A binder for this surface has to answer two opposite charges at once. The target is a bacterial DUF4325 domain-containing protein. One end of its site is basic, with Lys22, Arg26 and Arg29 close together, while another part is acidic, with Glu84, Asp88 and Glu95. Between and beside them lie target residues of other kinds: polar Gln55 and Ser56, His59, greasy Ile92 and the broad ring of Tyr96. A good partner needs the right charge in each place and enough nonpolar surface to cover the rest.

Target sequence: MNKKPEIIINIYDYAGSFAENKDVARTIREKYLFPALKEGKHVILDYSKVDSTTQSFTHALISSAIKNFKEDFFNIVSFKSCTETVRDIIGIVTEYMQKHI

The starting point is a minibinder of 82 residues. Its acidic first stretch faces the target's basic end, and Phe11, Val15 and Phe18 on its helix 1 lie against target Tyr96. On helix 2, Arg40 and Arg41 pair with target acids, and Tyr44 sits beside Thr85 and Asp88.

Starting design: MDDDDDDDEEFMIEVFEFLIEQLDEAVKKNDKKKFRKTSRRLAYFIETNPPFVEYLLKNNPKFAKLAIKFIKLLIKWYKERQ

Here is the predicted structure of the unmutated complex.
């Protein structure tokens, strides 16, 4: 239970301090997030140094995984080091997706 | 699975509608905690891309109607607590 393989994805390394570029979000999703989840790994989305993001970036990054894994998504993906703004944007998208799946 | 519908206009309208529905529920149930949380999220929703919000207000009647509903809910909330 506690010793499942984990992957840390540093959002800043790809998207910078304002994570808004949807093509970057799709790249993270396809190259790192989905492969790790399909292997049964847990993923930490680390928002260190990210000051803000957009609903569009967040939707592109995580909405497909939420649709695929449903409620289990929140057991296998974690968000770390989020500012208040980033946390609220992620909250908007995740709560929207939970109500509309 | 590889398909994500990234139509920013449709997504923005749907998220805005969702937040307005949450705000409406908070007003109806006099839920202060939910009202404050949802109002903060509406502020952040607008602040992430103000030119796009302005565009939608000018060009999308559904979005404009939701914005009016937002204002009406704020007025109702404050009137009922004065």
């Amino acid at each position: 239970m506690n010793k499942k393989p984990e992957i840390i994805i540093n959002i800043y390394d790809y998207a910078g301090s304002f994570a808004e570029n949807k093509d970057v979000a799709r790249t993270i999703r396809e190259k790192y997030l989905f492969p790790a989840l399909k292997e049964g790994k847990h993923v930490i989305l680390d928002y260190s140094k990210v000051d803000s993001t957009t609903q569009s970036f967040t939707h592109a990054l995580i909405s497909s995984a939420i649709k695929n894994f449903k409620e289990d998504f929140f057991n296998i993906v974690s968000f770390k080091s989020c500012t208040e703004t980033v946390r609220d944007i992620i909250g908007i998208v995740t709560e929207y997706m939970q109500k509309h799946i | 699975m590889d398909d994500d519908d990234d139509d920013d206009e449709e997504f923005m309208i749907e998220v805005f509608e969702f937040l307005i529905e949450q705000l409406d529920e908070a007003v109806k149930k006099n839920d202060k905690k939910k009202f404050r949380k949802t109002s903060r999220r509406l502020a952040y929703f607008i602040e992430t891309n103000p030119p796009f919000v302005e565009y939608l207000l000018k060009n999308n009647p559904k979005f404009a109607k939701l914005a009016i509903k937002f204002i009406k809910l704020l007025i109702k909330w404050y009137k009922e607590r004065q």

All structures here are computed, and each "better" or "worse" is a shift in the interface score a structure prediction model gives that variant, not a measurement. Each mutant is compared with the baseline, the best design so far.

The first mutant carries p.Glu9Met, on helix 1 of the binder. It is inferior to the baseline by the score, so the baseline stays. Glu9 has no steady contact with the target, and the model does not place Met9 with confidence either. The contacts therefore don't explain the drop.

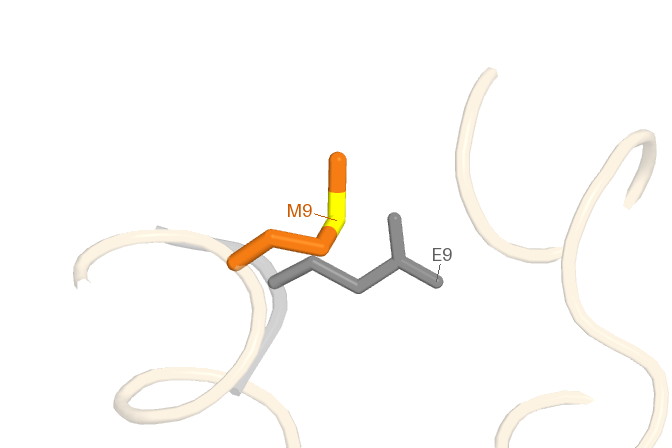
Close-up of p.Glu9Met, with the old side chain in gray and the new one in orange; no target residue, which would be blue, is close enough to be drawn. Only one of the repeated predictions is pictured each time, with dashes for its possible hydrogen bonds; the text counts only contacts that most of the models share.

Next comes p.Tyr44Thr, on the binder's helix 2. This mutant is superior by the score and becomes the new baseline. Tyr44 lies against target Thr85 and Asp88; Thr44 instead hydrogen-bonds to Asp88 and rests on Asp88 and Ile89. A small side chain with both a hydroxyl and a methyl probably suits this mixed spot. Other contacts shift too: binder Lys37 gains a salt bridge with target Glu95, and Leu19 reaches Ile92, while Thr48 loses its hydrogen bond to Gln55.

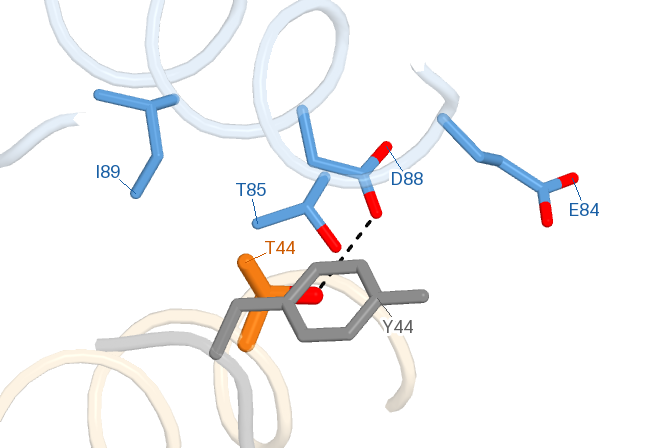
Close-up of p.Tyr44Thr beside target Glu84, Thr85, Asp88 and Ile89.

The swap p.Asp7Gln falls in the acidic loop at the start of the binder. By the score it is about level with the baseline, which is kept. Neither Asp7 nor Gln7 holds a steady contact with the target, which fits a change that costs and gains little.

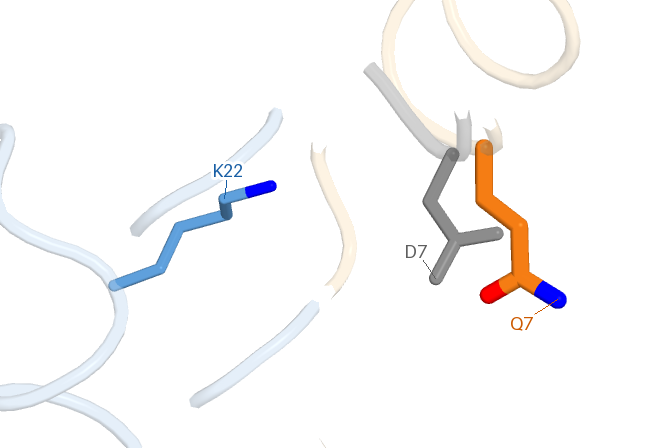
Close-up of p.Asp7Gln near target Lys22.

In the same loop, another mutant tests p.Asp4Pro. It too scores about the same, and the baseline is unchanged. Asp4 has a salt bridge with target Arg26 and a backbone hydrogen bond to Lys22. Pro4 gives up both and settles against His59 and Ala60, while binder Phe11 picks up contact with Val93. The new nonpolar contacts may roughly offset the lost polar ones.

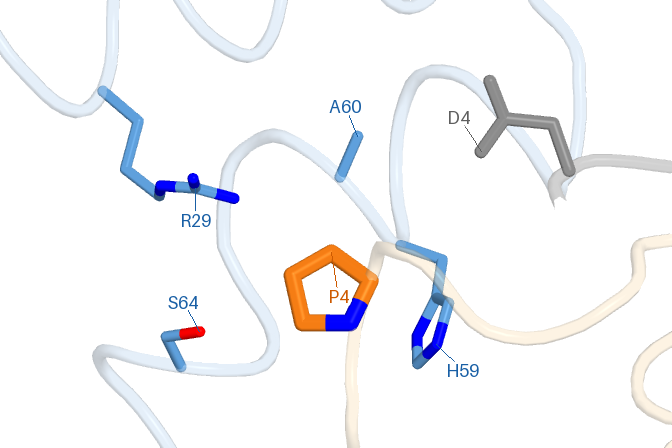
Close-up of p.Asp4Pro near target Arg29, His59, Ala60 and Ser64.

The swap p.Pro61Lys is on helix 4 of the binder. The score rates this mutant superior, and it is carried forward as the baseline. Neither Pro61 nor Lys61 has a steady contact with the target, and the one change at the interface is a loss, the backbone hydrogen bond from binder Asp4 to Lys22. Nothing in the contacts accounts for the gain.

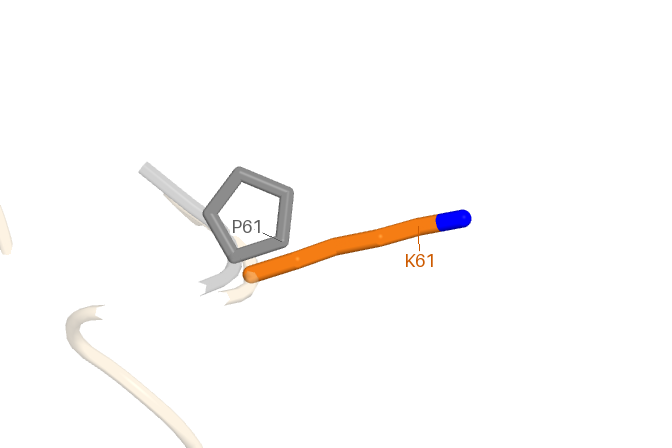
Close-up of p.Pro61Lys, with no target residue close enough to be drawn.

With p.Asp8Asn, a charged residue at the start of helix 1 becomes a neutral one of similar size. The mutant is inferior by the score and is dropped. Asp8 makes a salt bridge with target Lys22, packs against it and hydrogen-bonds to Ser56. Asn8 keeps only a hydrogen bond to Lys22. The likely cost is the negative charge, which a lysine partner rewards.

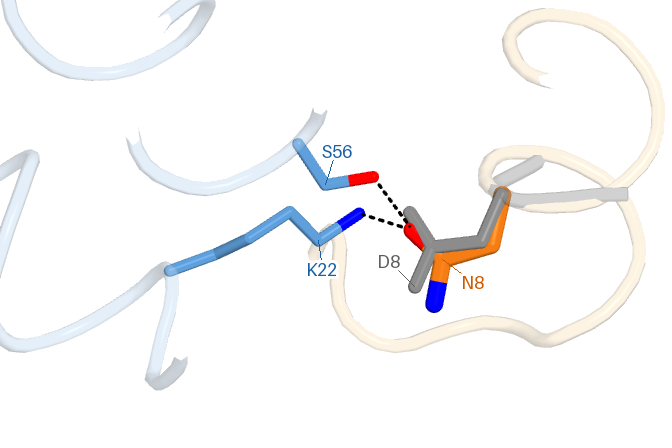
Close-up of p.Asp8Asn near target Lys22 and Ser56.

The swap p.Arg40Thr shortens a basic side chain on the binder's helix 2. By the score the result is inferior, and the baseline holds. Arg40 bridges two target acids, Glu84 and Asp88; Thr40 has only a marginal contact with Asp88. Neighboring Arg41 also stops packing against Asp88. Losing a positive charge in front of two negative ones is the probable reason.

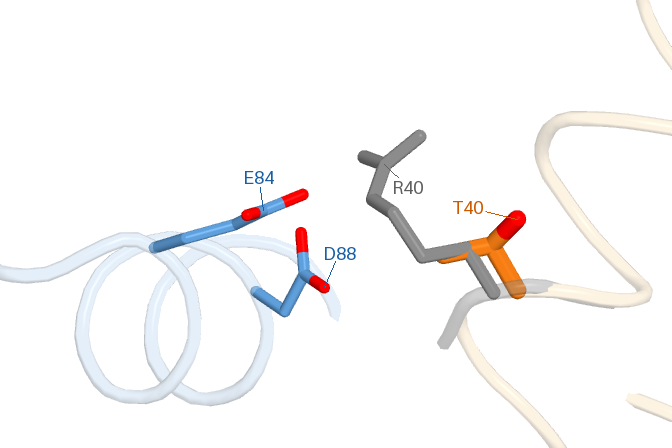
Close-up of p.Arg40Thr near target Glu84 and Asp88.

The same position is tried again with p.Arg40Met, which is long but uncharged. This mutant is far inferior by the score, and the baseline remains. Met40 has no steady contact with the target, so the salt bridges to Glu84 and Asp88 are gone. Arg41 again loses its packing on Asp88, and Thr44 loses Thr85. Length without charge does not seem to replace arginine here.

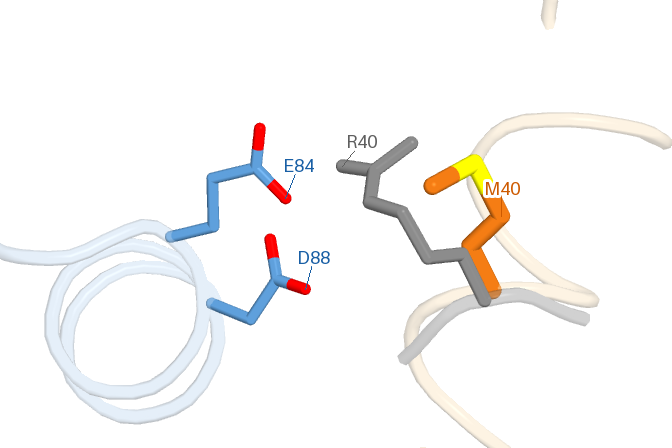
Close-up of p.Arg40Met near target Glu84 and Asp88.

The swap p.Asn49Tyr sits in a loop of the binder that follows helix 2. The score places it below the baseline, which stays as it was. Asn49 hydrogen-bonds to target Gln55, whereas Tyr49 finds no steady contact at all. The small amide probably suits its polar partner better than a large aromatic ring does.

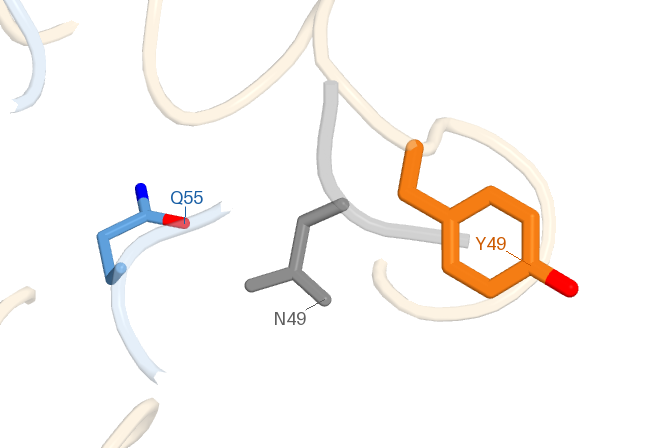
Close-up of p.Asn49Tyr near target Gln55.

Position 44 returns with p.Thr44Asn. The mutant is far inferior by the score and goes no further. Asn44 keeps the hydrogen bond to target Asp88, but the packing that Thr44 has on Thr85, Asp88 and Ile89 disappears. Phe11 gains contact with Val93, which evidently does not make up for it. Asparagine lacks threonine's methyl group, so the loss of nonpolar contact is a reasonable suspect.

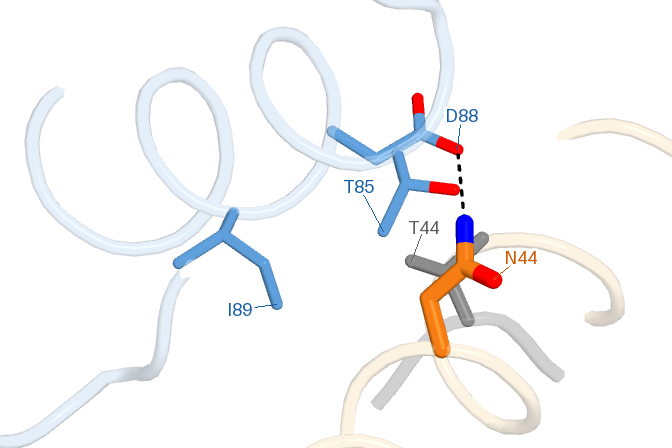
Close-up of p.Thr44Asn near target Thr85, Asp88 and Ile89.

A further change at position 40 is p.Arg40Leu. It ranks inferior by the score, leaving the baseline in place. Like the methionine, Leu40 makes no steady contact with the target, the bridges to Glu84 and Asp88 vanish, and Arg41 no longer packs on Asp88. A greasy side chain has no charge to offer these two acids.

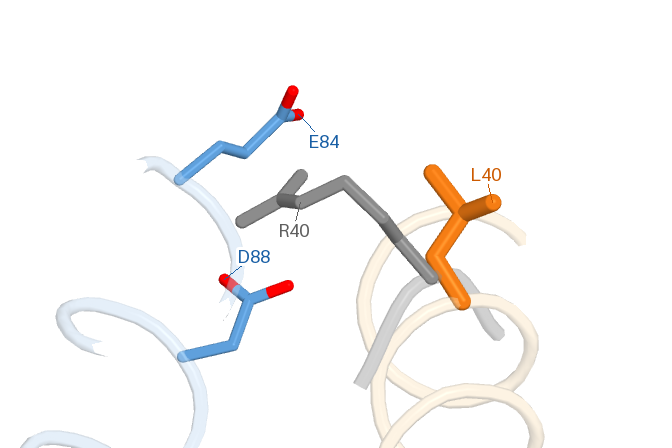
Close-up of p.Arg40Leu near target Glu84 and Asp88.

On helix 1, p.Phe18His trades one ring for a smaller, more polar one. The score drops a long way, to far inferior, and the baseline is kept. Phe18 packs against target Glu95, Tyr96, Lys99 and His100; His18 keeps only Lys99. Some contacts appear elsewhere, with Phe11 reaching Val93 and Met12 reaching Gln55, but Asp8 loses Ser56 and Thr44 loses Thr85. The simplest reading is that the site misses the larger nonpolar ring.

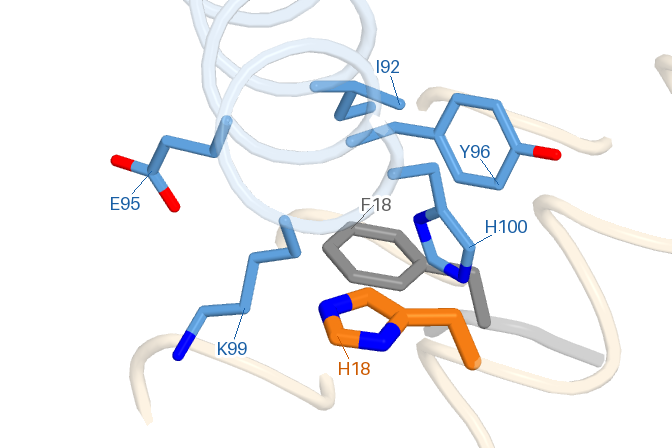
Close-up of p.Phe18His near target Ile92, Glu95, Tyr96, Lys99 and His100.

The swap p.Met12Asp puts an acid in place of a nonpolar side chain on helix 1. This mutant is inferior by the score, so nothing changes in the baseline. Met12 only grazes target Gln55, while Asp12 forms a hydrogen bond to it. In exchange, Asp8 loses its hydrogen bond to Ser56. One new polar contact may not repay the loss of nonpolar character at this position.

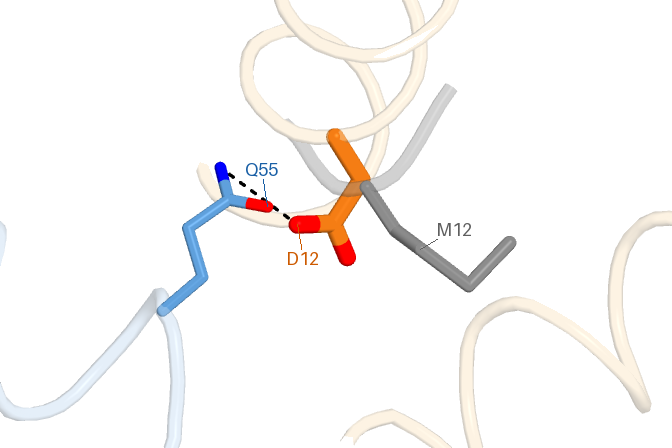
Close-up of p.Met12Asp near target Gln55.

One helical turn further on, p.Val15Ile adds a single carbon to the side chain. The mutant is superior by the score and becomes the baseline. Val15 has only a light contact with target Ile92, but Ile15 packs on both Ile92 and Tyr96. The gain comes even though Lys37 loses its salt bridge with Glu95. The slightly larger nonpolar side chain probably fills the space better.

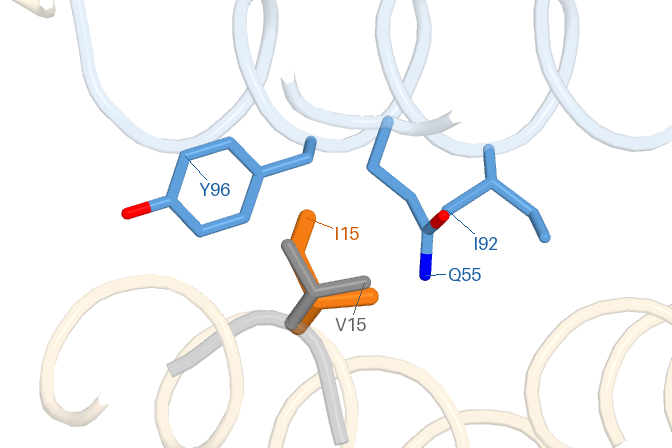
Close-up of p.Val15Ile near target Gln55, Ile92 and Tyr96.

Position 8 is revisited with p.Asp8Gly, which removes the side chain altogether. By the score the mutant is inferior, and the baseline stands. The salt bridge between Asp8 and target Lys22 is lost with nothing in its place, and Asn49 also drops its hydrogen bond to Gln55. As with asparagine here, the missing negative charge is the likely problem.

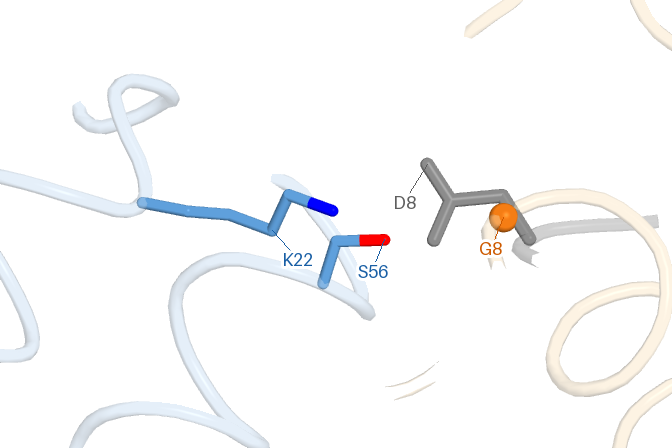
Close-up of p.Asp8Gly near target Lys22 and Ser56.

The swap p.Arg41Trp replaces a basic residue on helix 2 with the largest aromatic one. It comes out superior by the score and is the new baseline. Arg41 packs on target Asp88, Gly91 and Ile92 and pairs with Glu95. Trp41 keeps all that packing, extends it to Glu95 and adds a hydrogen bond to Asp88. Lys37 forms a salt bridge with Glu95 again, so that acid still has a positive partner. Broad aromatic cover probably outweighs the lost charge.

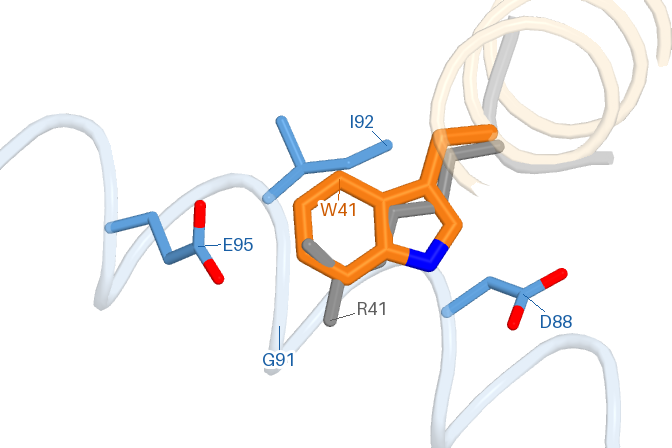
Close-up of p.Arg41Trp near target Asp88, Gly91, Ile92 and Glu95.

The last mutant has p.Gln22Lys, toward the end of helix 1. It is inferior by the score, and the baseline is retained. Gln22 lightly touches target Lys99, and Lys22 of the binder forms a salt bridge with Glu95. A new salt bridge would usually look welcome, but the added positive charge also sits near Lys99, and that repulsion may be part of the cost.

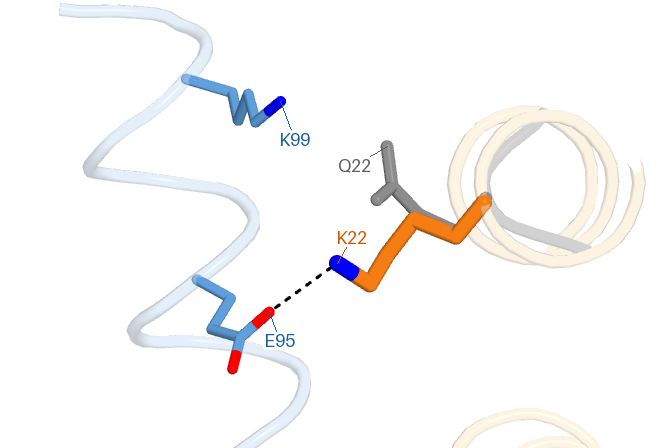
Close-up of p.Gln22Lys near target Glu95 and Lys99.

The best design overall is thus the one made by p.Arg41Trp, which also carries p.Tyr44Thr, p.Pro61Lys and p.Val15Ile. By the score it is far superior to the starting design, and the model is confident in its predicted interface. Whether it binds in reality is unknown.

Final design: MDDDDDDDEEFMIEIFEFLIEQLDEAVKKNDKKKFRKTSRWLATFIETNPPFVEYLLKNNKKFAKLAIKFIKLLIKWYKERQ

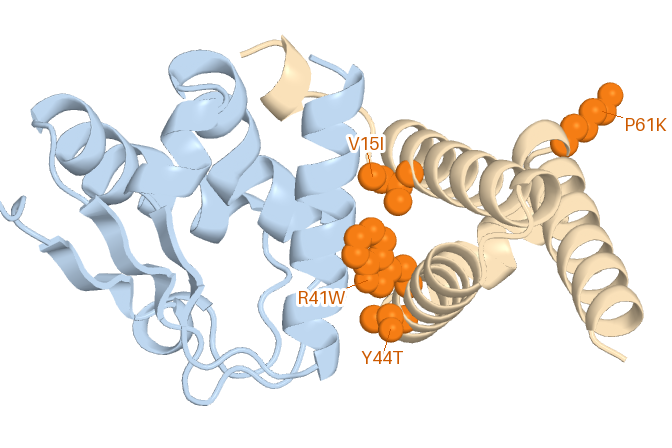
The whole final complex, with the target in pale blue, the binder in pale orange and the side chains that differ from the start as orange spheres.

What does this target want from a binder? The predictions favor a negative charge at binder position 8, facing target Lys22, since both the neutral amide and glycine score worse. At position 40 they favor arginine facing the acids Glu84 and Asp88; threonine, methionine and leucine all fall short. The acidic loop before helix 1 looks more forgiving, as single changes at positions 4 and 7 leave the score about level.

Between the charged ends, the predictions favor nonpolar cover. Position 18 wants a large nonpolar ring over Tyr96 and its neighbors, position 15 gains from isoleucine against Ile92 and Tyr96, and position 41 does best with tryptophan across Asp88, Gly91, Ile92 and Glu95. Position 12 prefers methionine to aspartate. Position 44 calls for something small that can both hydrogen-bond to Asp88 and pack beside it: threonine beats tyrosine and asparagine. At position 49, asparagine suits Gln55 better than tyrosine.

The things to avoid are uncharged residues in front of the target's charged ones at positions 8 and 40, polar replacements in the nonpolar stretch of helix 1, and extra positive charge near Lys99. A new polar contact alone is a poor guide, because the swaps to Asp12 and Lys22 each gain one and still score worse. Some doubt remains: positions 9 and 61 affect the score without touching the target, and the contacts don't say why.